# Minibinder mutations at a helical site on LPP20

The target is the LPP20 lipoprotein from Rhodohalobacter. The site is a largely helical surface that mixes charged and nonpolar side chains, and a 63-residue minibinder meets it with its first and third helices. All structures and changes in binding described here are computed predictions, and none has been checked by experiment.

Target sequence: MKYFFVLVISAILFTHCASTETVSNNEESPESTEEPEEQFAPEWFDSNVESNSDSLSFSGYSHSVADNEDRARQQAERIAISNLRFEIDRYAEKVRRELEEEEGTNPFGTPEFIMNLRNVIQELDLSDANIKSEVKEKDGIPHLFIHAELSRSAVVDKLSAEMSNTSFIEVLN

Starting binder sequence: SLVDYMKQMVANIRRRLGDRLTDEHRELLDKIEDALDNNPEKAYEILEEHDDFYDQIYDFLDQ

Here is the predicted structure of the unmutated complex.
Amino acid sequence: MKYFFVLVISAILFTHCASTETVSNNEESPESTEEPEEQFAPEWFDSNVESNSDSLSFSGYSHSVADNEDRARQQAERIAISNLRFEIDRYAEKVRRELEEEEGTNPFGTPEFIMNLRNVIQELDLSDANIKSEVKEKDGIPHLFIHAELSRSAVVDKLSAEMSNTSFIEVLN
Amino acid sequence: SLVDYMKQMVANIRRRLGDRLTDEHRELLDKIEDALDNNPEKAYEILEEHDDFYDQIYDFLDQ
Repeated sequence: MKYFFVLVISAILFTHCASTETVSNNEESPESTEEPEEQFAPEWFDSNVESNSDSLSFSGYSHSVADNEDRARQQAERIAISNLRFEIDRYAEKVRRELEEEEGTNPFGTPEFIMNLRNVIQELDLSDANIKSEVKEKDGIPHLFIHAELSRSAVVDKLSAEMSNTSFIEVLN
Repeated sequence: SLVDYMKQMVANIRRRLGDRLTDEHRELLDKIEDALDNNPEKAYEILEEHDDFYDQIYDFLDQ
């Protein structure tokens, strides 16, 4: 089967947020099973996940109880970028596992390949991510919302530039 | 560092899955974290020995 992209996209679209916790030093909103009237968060913010992706882009989010001061914003942006990096890692790891299933353990299931992939991901330069931020008040309490986003093509280009395996790069495209 | 990144990944998995983690998954995560503190090369050996681990974890994250 050569259509694992369809399975990946389908799986991504049905990612439920088991616990949308901004545990990174923040009290999170208990909005994971939202049935109230809405939409306290900005329209561009997904309260149900910490990260996700689709056919167009990869996203990382953060939500904290803070005003939009420089220190709090920088910390919230780092968290959103960390979540974006985790989502990119999920994508790359699915590609690695699919290649291992199709072509066998060597090289895709070797410790060297697996650890090199993690190293590539942790070193990716995500500073060009598009950052949206907004502070909204609820009951007089400021909440800071951050969205870090990269286009899918930017993610593919970054991974392709750092990976040396041609089969891996070919599957990304 | 790679060790710090892998610790972050484990922490993210624990946080996102919480009670949905099986006892087997929690044991593997514990072993991986212990290995990352003491002998990082052992962490990837554990992952290699349990290559179905990522399939199960990522399937849960996709739900």

In the starting model, binder helix 1 runs from target Met115 and Arg118, past Asp89 and Phe86, to the loop residue Glu50. Helix 3 runs from target Pro111 toward Arg97, Glu93 and Arg90. Each mutant is made from, and compared with, the parent sequence, meaning the best design up to that point.

## Helix 1 and the end of helix 3

If M9N/K31A is introduced, predicted binding stays about the same. Binder Met9 lies against target Asp89 and Arg118, whereas the shorter, polar Asn9 meets target Phe86 in a shifted pose, so one contact may compensate for the others. Binder position 31, on helix 2, has no stable contact in either form.

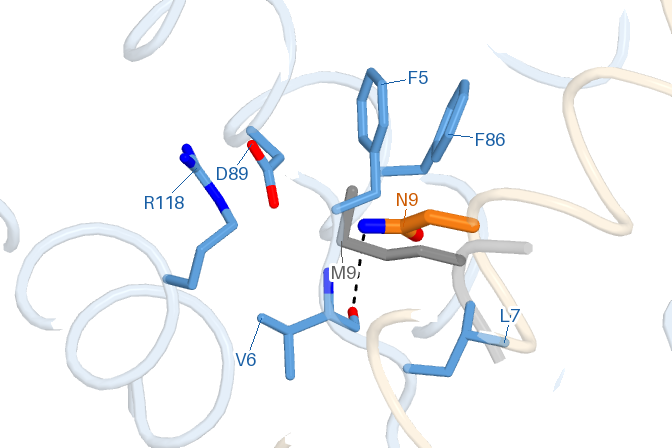
M9N near target Phe86, Asp89 and Arg118, with the old side chain in gray, the new one in orange and target residues in blue. Each close-up shows one of several predicted models, with close polar atoms joined by dashes; the discussion ignores those that don't recur across predictions.

L2A/M9Y/D62V against the parent sequence gives the parent a large predicted advantage. Binder Leu2 originally rests on target Met115, Arg118 and Asn119, and binder Asp62 forms a salt bridge with target Arg90. The mutant cannot be placed reliably, so lost packing, lost charge and extra bulk at position 9 are all possible causes.

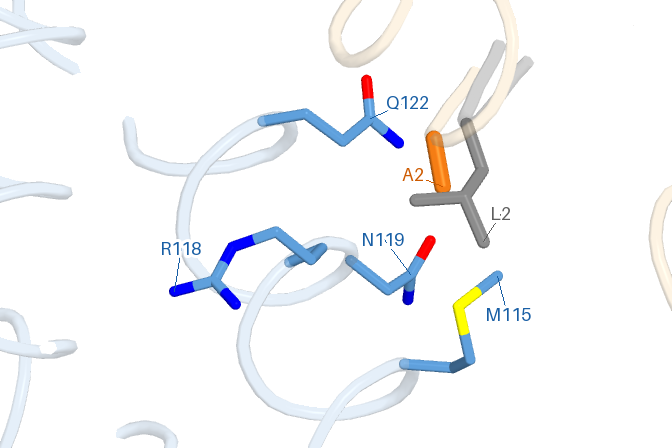
L2A, overlaid on the parent's pose, with target Met115, Arg118 and Asn119.

R15K/R20L/D62Y is predicted to render the binder far less potent. It alters two salt-bridging residues, binder Arg15 (paired with target Glu50) and Asp62 (paired with target Arg90), while binder Arg20 is a loop residue with no lasting contact. Lysine keeps its position's charge and tyrosine does not, but there is no dependable pose to show which change matters.

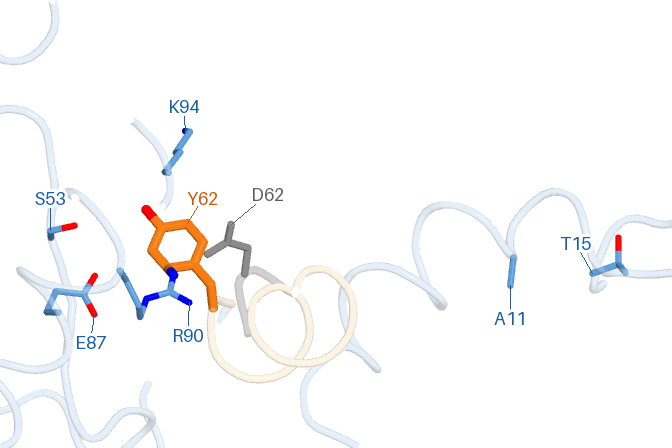
D62Y with target Glu87, Arg90 and Lys94.

With R15K/D62A/Q63Y, binding is expected to weaken, and the pose is again uncertain. The same two salt-bridging residues change, along with the binder's terminal Gln63, which has no regular partner. Losing the Asp62 carboxylate is a plausible cost, though it is never tested alone.

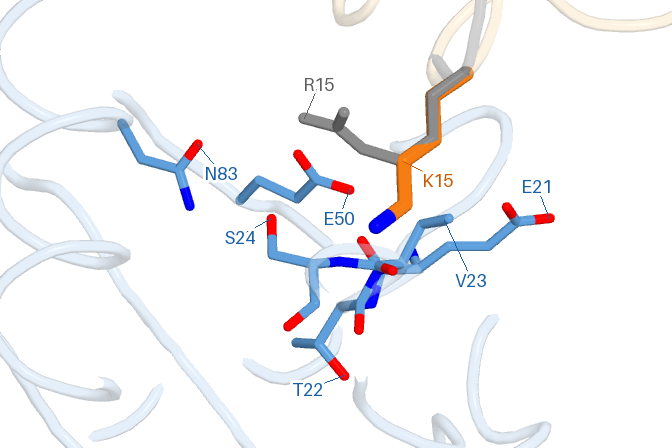
R15K, overlaid on the parent's pose, with target Glu50 and Asn83.

## Helix 3 near target Pro111

E48G/F53A against the parent sequence gives the mutant a large predicted advantage. Binder Glu48 leans on target Pro111, whereas Gly48 only grazes target Glu100, Gly109 and Ile114. Position 53 makes no stable contact before or after. The pose shifts, and binder Tyr54 gains a hydrogen bond to target Glu93. Removing bulk may let helix 3 settle more favorably, although neither mutation can be credited separately. Both are carried forward in the new parent sequence.

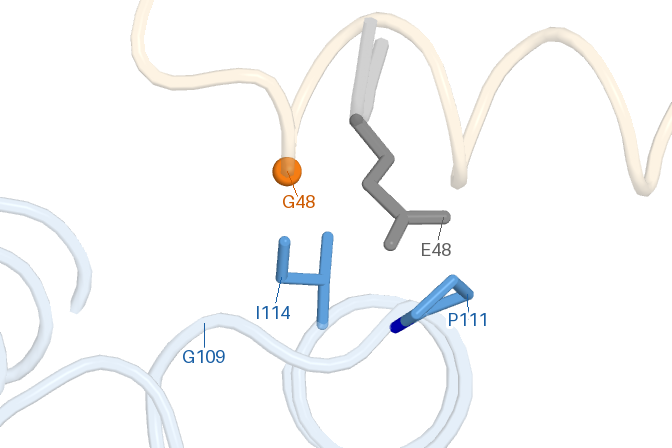
E48G with target Gly109, Pro111 and Ile114.

## Along the target helix from Ser82 to Arg97

Y5M/D55K makes the binder far less potent in the prediction, with no reliable pose. In the parent, binder Tyr5 packs against target Arg85 and Gln122 and hydrogen-bonds to Asp89, while binder Asp55 pairs with target Arg97. Methionine cannot donate that hydrogen bond, and lysine would probably repel the arginine.

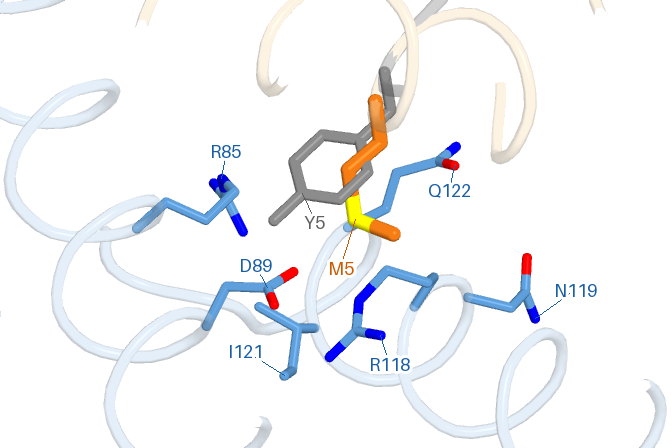
Y5M, overlaid on the parent's pose, with target Arg85, Asp89 and Gln122.

If M9Y/R15P/D55Q is introduced, modelled binding weakens sharply and the binder's placement becomes doubtful. The mutations remove the charges that pair with target Glu50 and Arg97, and put a ring where binder Met9 meets target Asp89 and Arg118. Proline, which lacks a backbone amide hydrogen, may also disrupt helix 1.

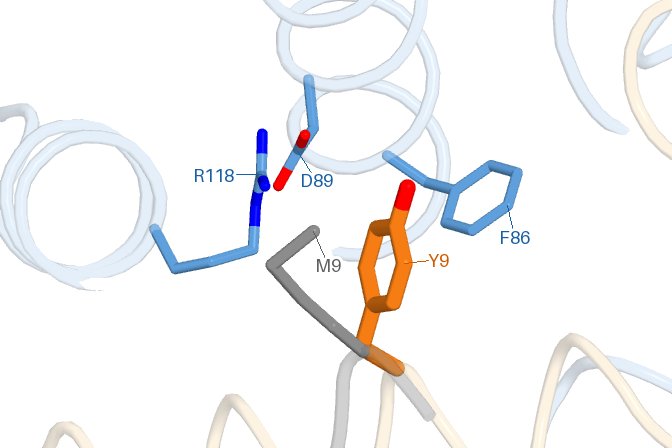
M9Y with target Phe86, Asp89 and Arg118.

Between Q8Y/Y58T/L61D and the parent sequence, the prediction strongly favors the parent. Binder Tyr58 spans target Arg90, Glu93 and Arg97, but Thr58 scarcely reaches the two arginines. Binder position 61 trades packing against target Phe86 for a salt bridge with Arg90. At position 8, glutamine hydrogen-bonds to target Ser82, and tyrosine bonds to that residue's backbone and to Asn83. The pose shifts and binder Tyr54 loses its bond to target Glu93. The new polar contacts apparently do not repay what helix 3 gives up.

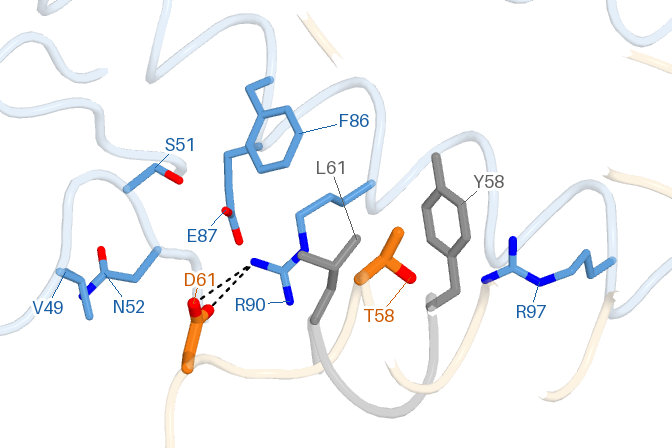
Y58T and L61D with target Phe86, Arg90 and Arg97.

Y58K/L61V is computed to render the binder much less potent, and no trustworthy pose emerges. Lysine replaces a broad ring with a positive charge near target Arg90 and Arg97, and valine has less reach than leucine toward target Phe86. This again suggests that one or both binder positions supply important packing.

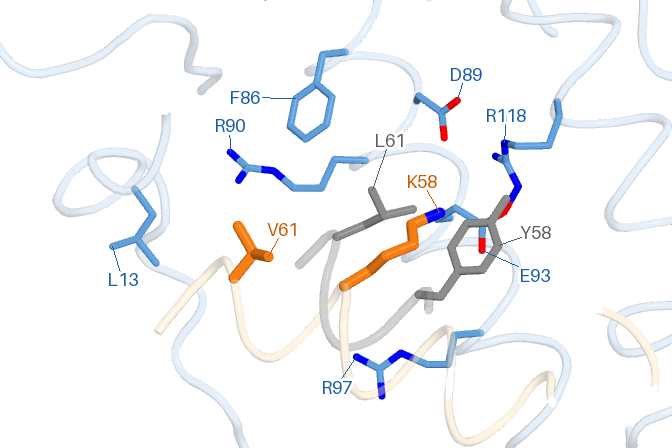
Y58K and L61V with target Phe86, Arg90, Glu93 and Arg97.

With Y5W/R16Y/L47K, predicted binding falls steeply. In the parent, binder Arg16 pairs with target Glu50, lies against Phe86 and hydrogen-bonds to Ser51 and Asn83. Binder Leu47 covers target Ile114, and binder Tyr5 bonds to target Asp89. A lysine beside the nonpolar isoleucine could be costly, but the mutant's pose is too uncertain to separate the three changes.

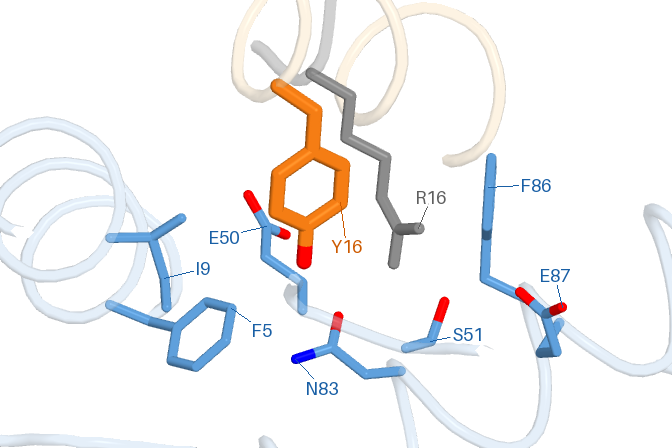
R16Y, overlaid on the parent's pose, with target Glu50, Ser51, Asn83 and Phe86.

Q8R/R16K/L61A against the parent sequence leaves the parent far ahead in predicted binding, and the mutant has no well-defined pose. Binder Gln8, which bonds to target Ser82, becomes longer and charged. Lysine at 16 offers fewer hydrogen bonds than arginine, and alanine at 61 probably leaves target Phe86 less covered.

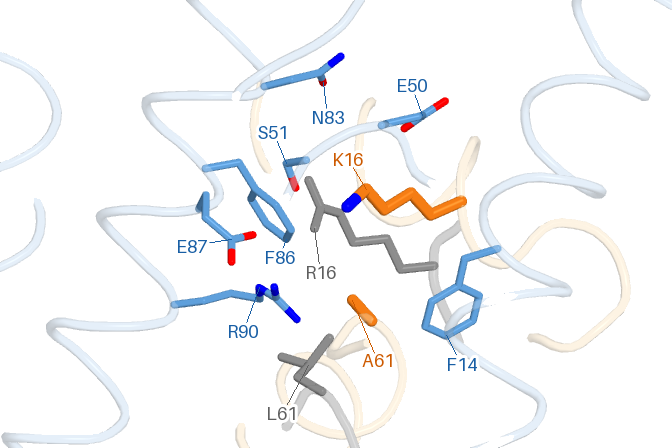
R16K and L61A with target Glu50, Asn83, Phe86 and Arg90.

Y5W/Q8F/R16E is predicted to render the binder more potent. Binder Trp5 lacks tyrosine's hydrogen bond but spreads across target Arg85, Phe86, Asp89, Ile121 and Gln122. Binder Phe8 packs against target Ser82 where glutamine bonds to it. Reversing the charge at position 16 switches its partner from target Glu50 to Arg90.

The pose also shifts, giving binder Tyr58 a hydrogen bond to target Arg118 and a backbone hydrogen bond with Arg97, although binder Asp55 approaches the like charge of target Glu93. The gain may come from this rearrangement as a whole. All three mutations enter the parent sequence.

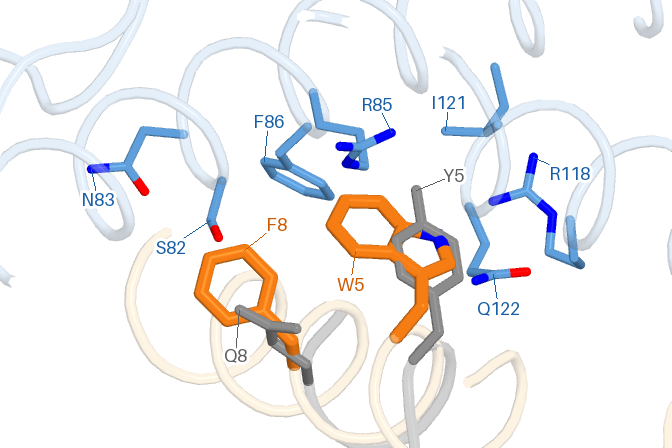
Y5W and Q8F with target Ser82, Arg85, Phe86, Ile121 and Gln122.

## Around target Asp89 and Glu100

If W5Y/F8Q/D51K is introduced, predicted binding improves. The restored binder Tyr5 hydrogen-bonds to target Asp89 again, while Gln8 only brushes target Ser82. Binder Asp51 has no stable contact in the parent, but Lys51 forms a salt bridge with target Glu100 and lies along Gly109 and Ile114, despite the nearby positive charge of target Arg96. Lysine's hydrocarbon stem and charged tip seem to suit this mixed patch.

This mutant becomes the parent sequence. Because positions 5 and 8 have reverted, the net gain over the E48G/F53A design belongs to R16E and D51K together.

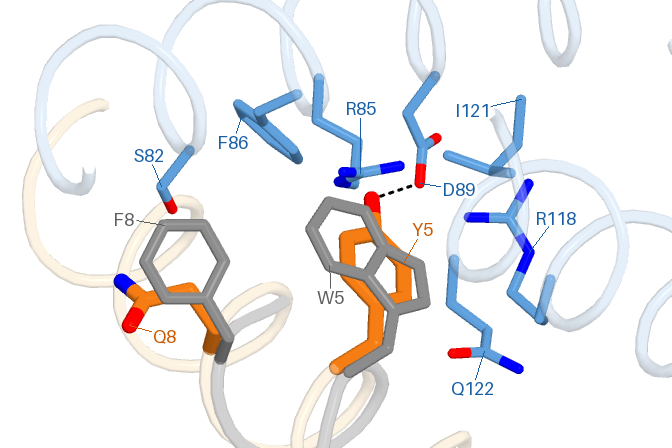
W5Y and F8Q with target Ser82, Arg85, Asp89 and Gln122.

## The target Met115 patch and the middle of helix 1

R15G/Y44F against the parent sequence is roughly a tie in predicted binding. Binder Phe44 keeps tyrosine's contacts with target Pro111, Glu112 and Met115, while Gly15 gives up the salt bridge to target Glu50. Unless the two effects cancel, neither the hydroxyl nor that bridge contributes much. The parent sequence is retained.

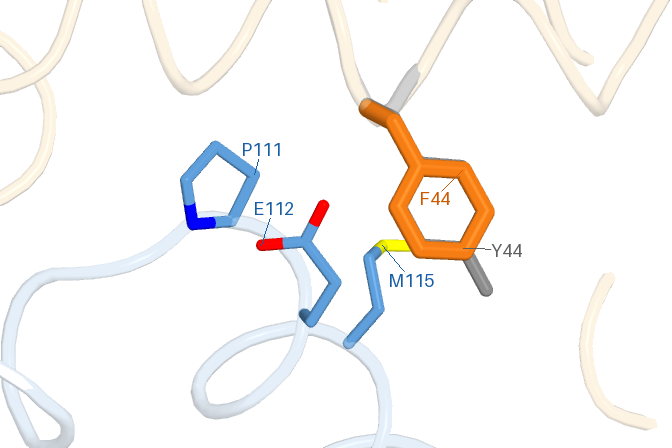
Y44F with target Pro111, Glu112 and Met115.

M9F/E16R/P40N is expected to make the binder less potent. Binder Met9 rests on target Arg118, whereas Phe9 makes only glancing contacts. Binder Arg16 returns to target Glu50, Ser51 and Phe86, leaving target Arg90 to binder Asp62. Position 40 has no stable contact either way, but binder Met6 and Ala43 both lose contact with target Met115. Looser packing may explain the decline.

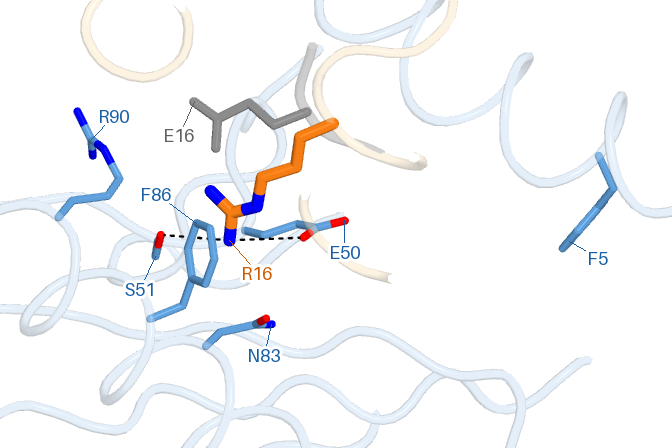
E16R with target Glu50, Ser51, Phe86 and Arg90.

With R15E/L47F/D59Q, computed binding stays about the same. Binder Glu15 now faces target Glu50 with a like charge. At target Arg97, binder Gln59 replaces a salt bridge with simple packing, and binder Tyr58 loses its contacts. In return, binder Phe47 adds target Pro111 to leucine's contacts with Ile114 and Met115, and binder Asp62 pairs with target Lys94. Gains and losses may balance, and none of these mutations is kept.

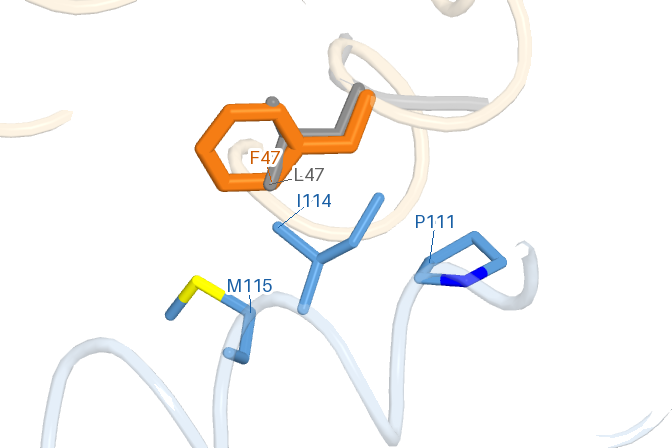
L47F with target Pro111, Ile114 and Met115.

Q8R/M9Y/L47F is predicted to render the binder far less potent. Binder Arg8 hardly reaches target Ser82, like the glutamine it replaces, and Phe47 keeps leucine's partners. Binder Tyr9 adds target Phe86 and Asp89 to the Arg118 contact. Elsewhere, binder Tyr5 exchanges target Ile121 for Arg118, and binder Asp55 comes away from target Arg97. These contacts do not explain so large a drop, though every mutant with a ring at position 9 fares worse than its parent.

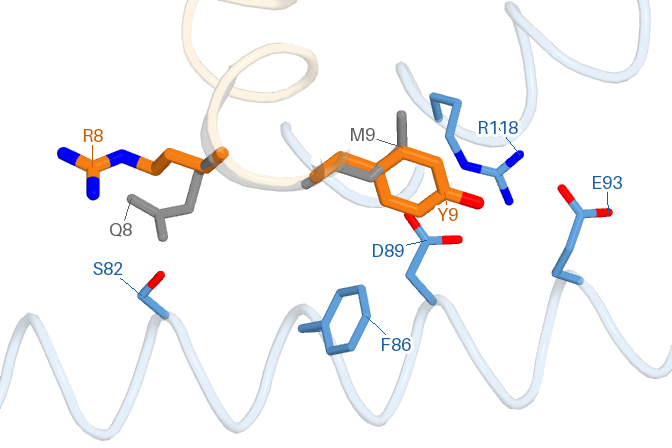
M9Y and Q8R with target Ser82, Phe86, Asp89 and Arg118.

## The whole interface

The best design overall is the one produced by W5Y/F8Q/D51K. It differs from the start by R16E/E48G/D51K/F53A and is predicted to bind far better, with a confidently modelled interface.

Final binder sequence: SLVDYMKQMVANIRRELGDRLTDEHRELLDKIEDALDNNPEKAYEILGEHKDAYDQIYDFLDQ

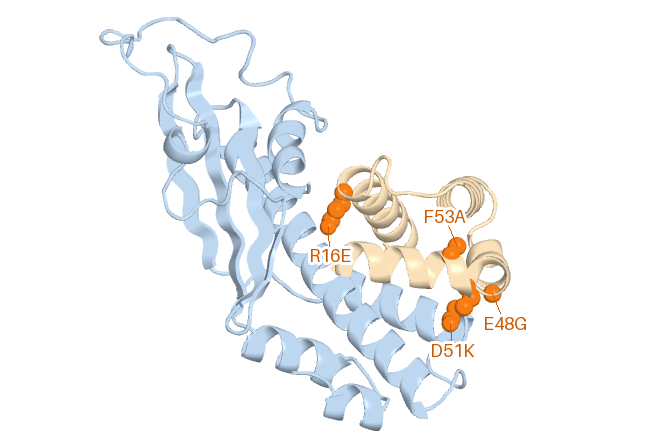
The final complex, with the target in pale blue, the binder in pale orange and side chains that differ from the start as orange spheres.

The predictions favor a binder that covers the target's nonpolar patches. Binder Ile13 and Leu61 meet target Phe86, while binder Met6, Ala43, Tyr44 and Leu47 cover the region around target Pro111, Ile114 and Met115. Tyrosines at binder positions 5, 54 and 58 combine packing with hydrogen bonds among target Asp89, Glu93 and Arg118. Small residues at binder positions 48 and 53 are favored as a pair.

Around this core, the models prefer complementary charges: binder Glu16 for target Arg90, binder Lys51 for target Glu100, and binder aspartates at 55, 59 and 62 for target Arg96 and Arg97. The binder's charge at position 15 and hydroxyl at 44 appear dispensable.

The evidence on what to avoid comes entirely from combined mutations. With that caveat, the predictions disfavor an aromatic ring at binder position 9, proline in the middle of helix 1, lysine at 47 or 55, and giving up the packing of Tyr58 and Leu61.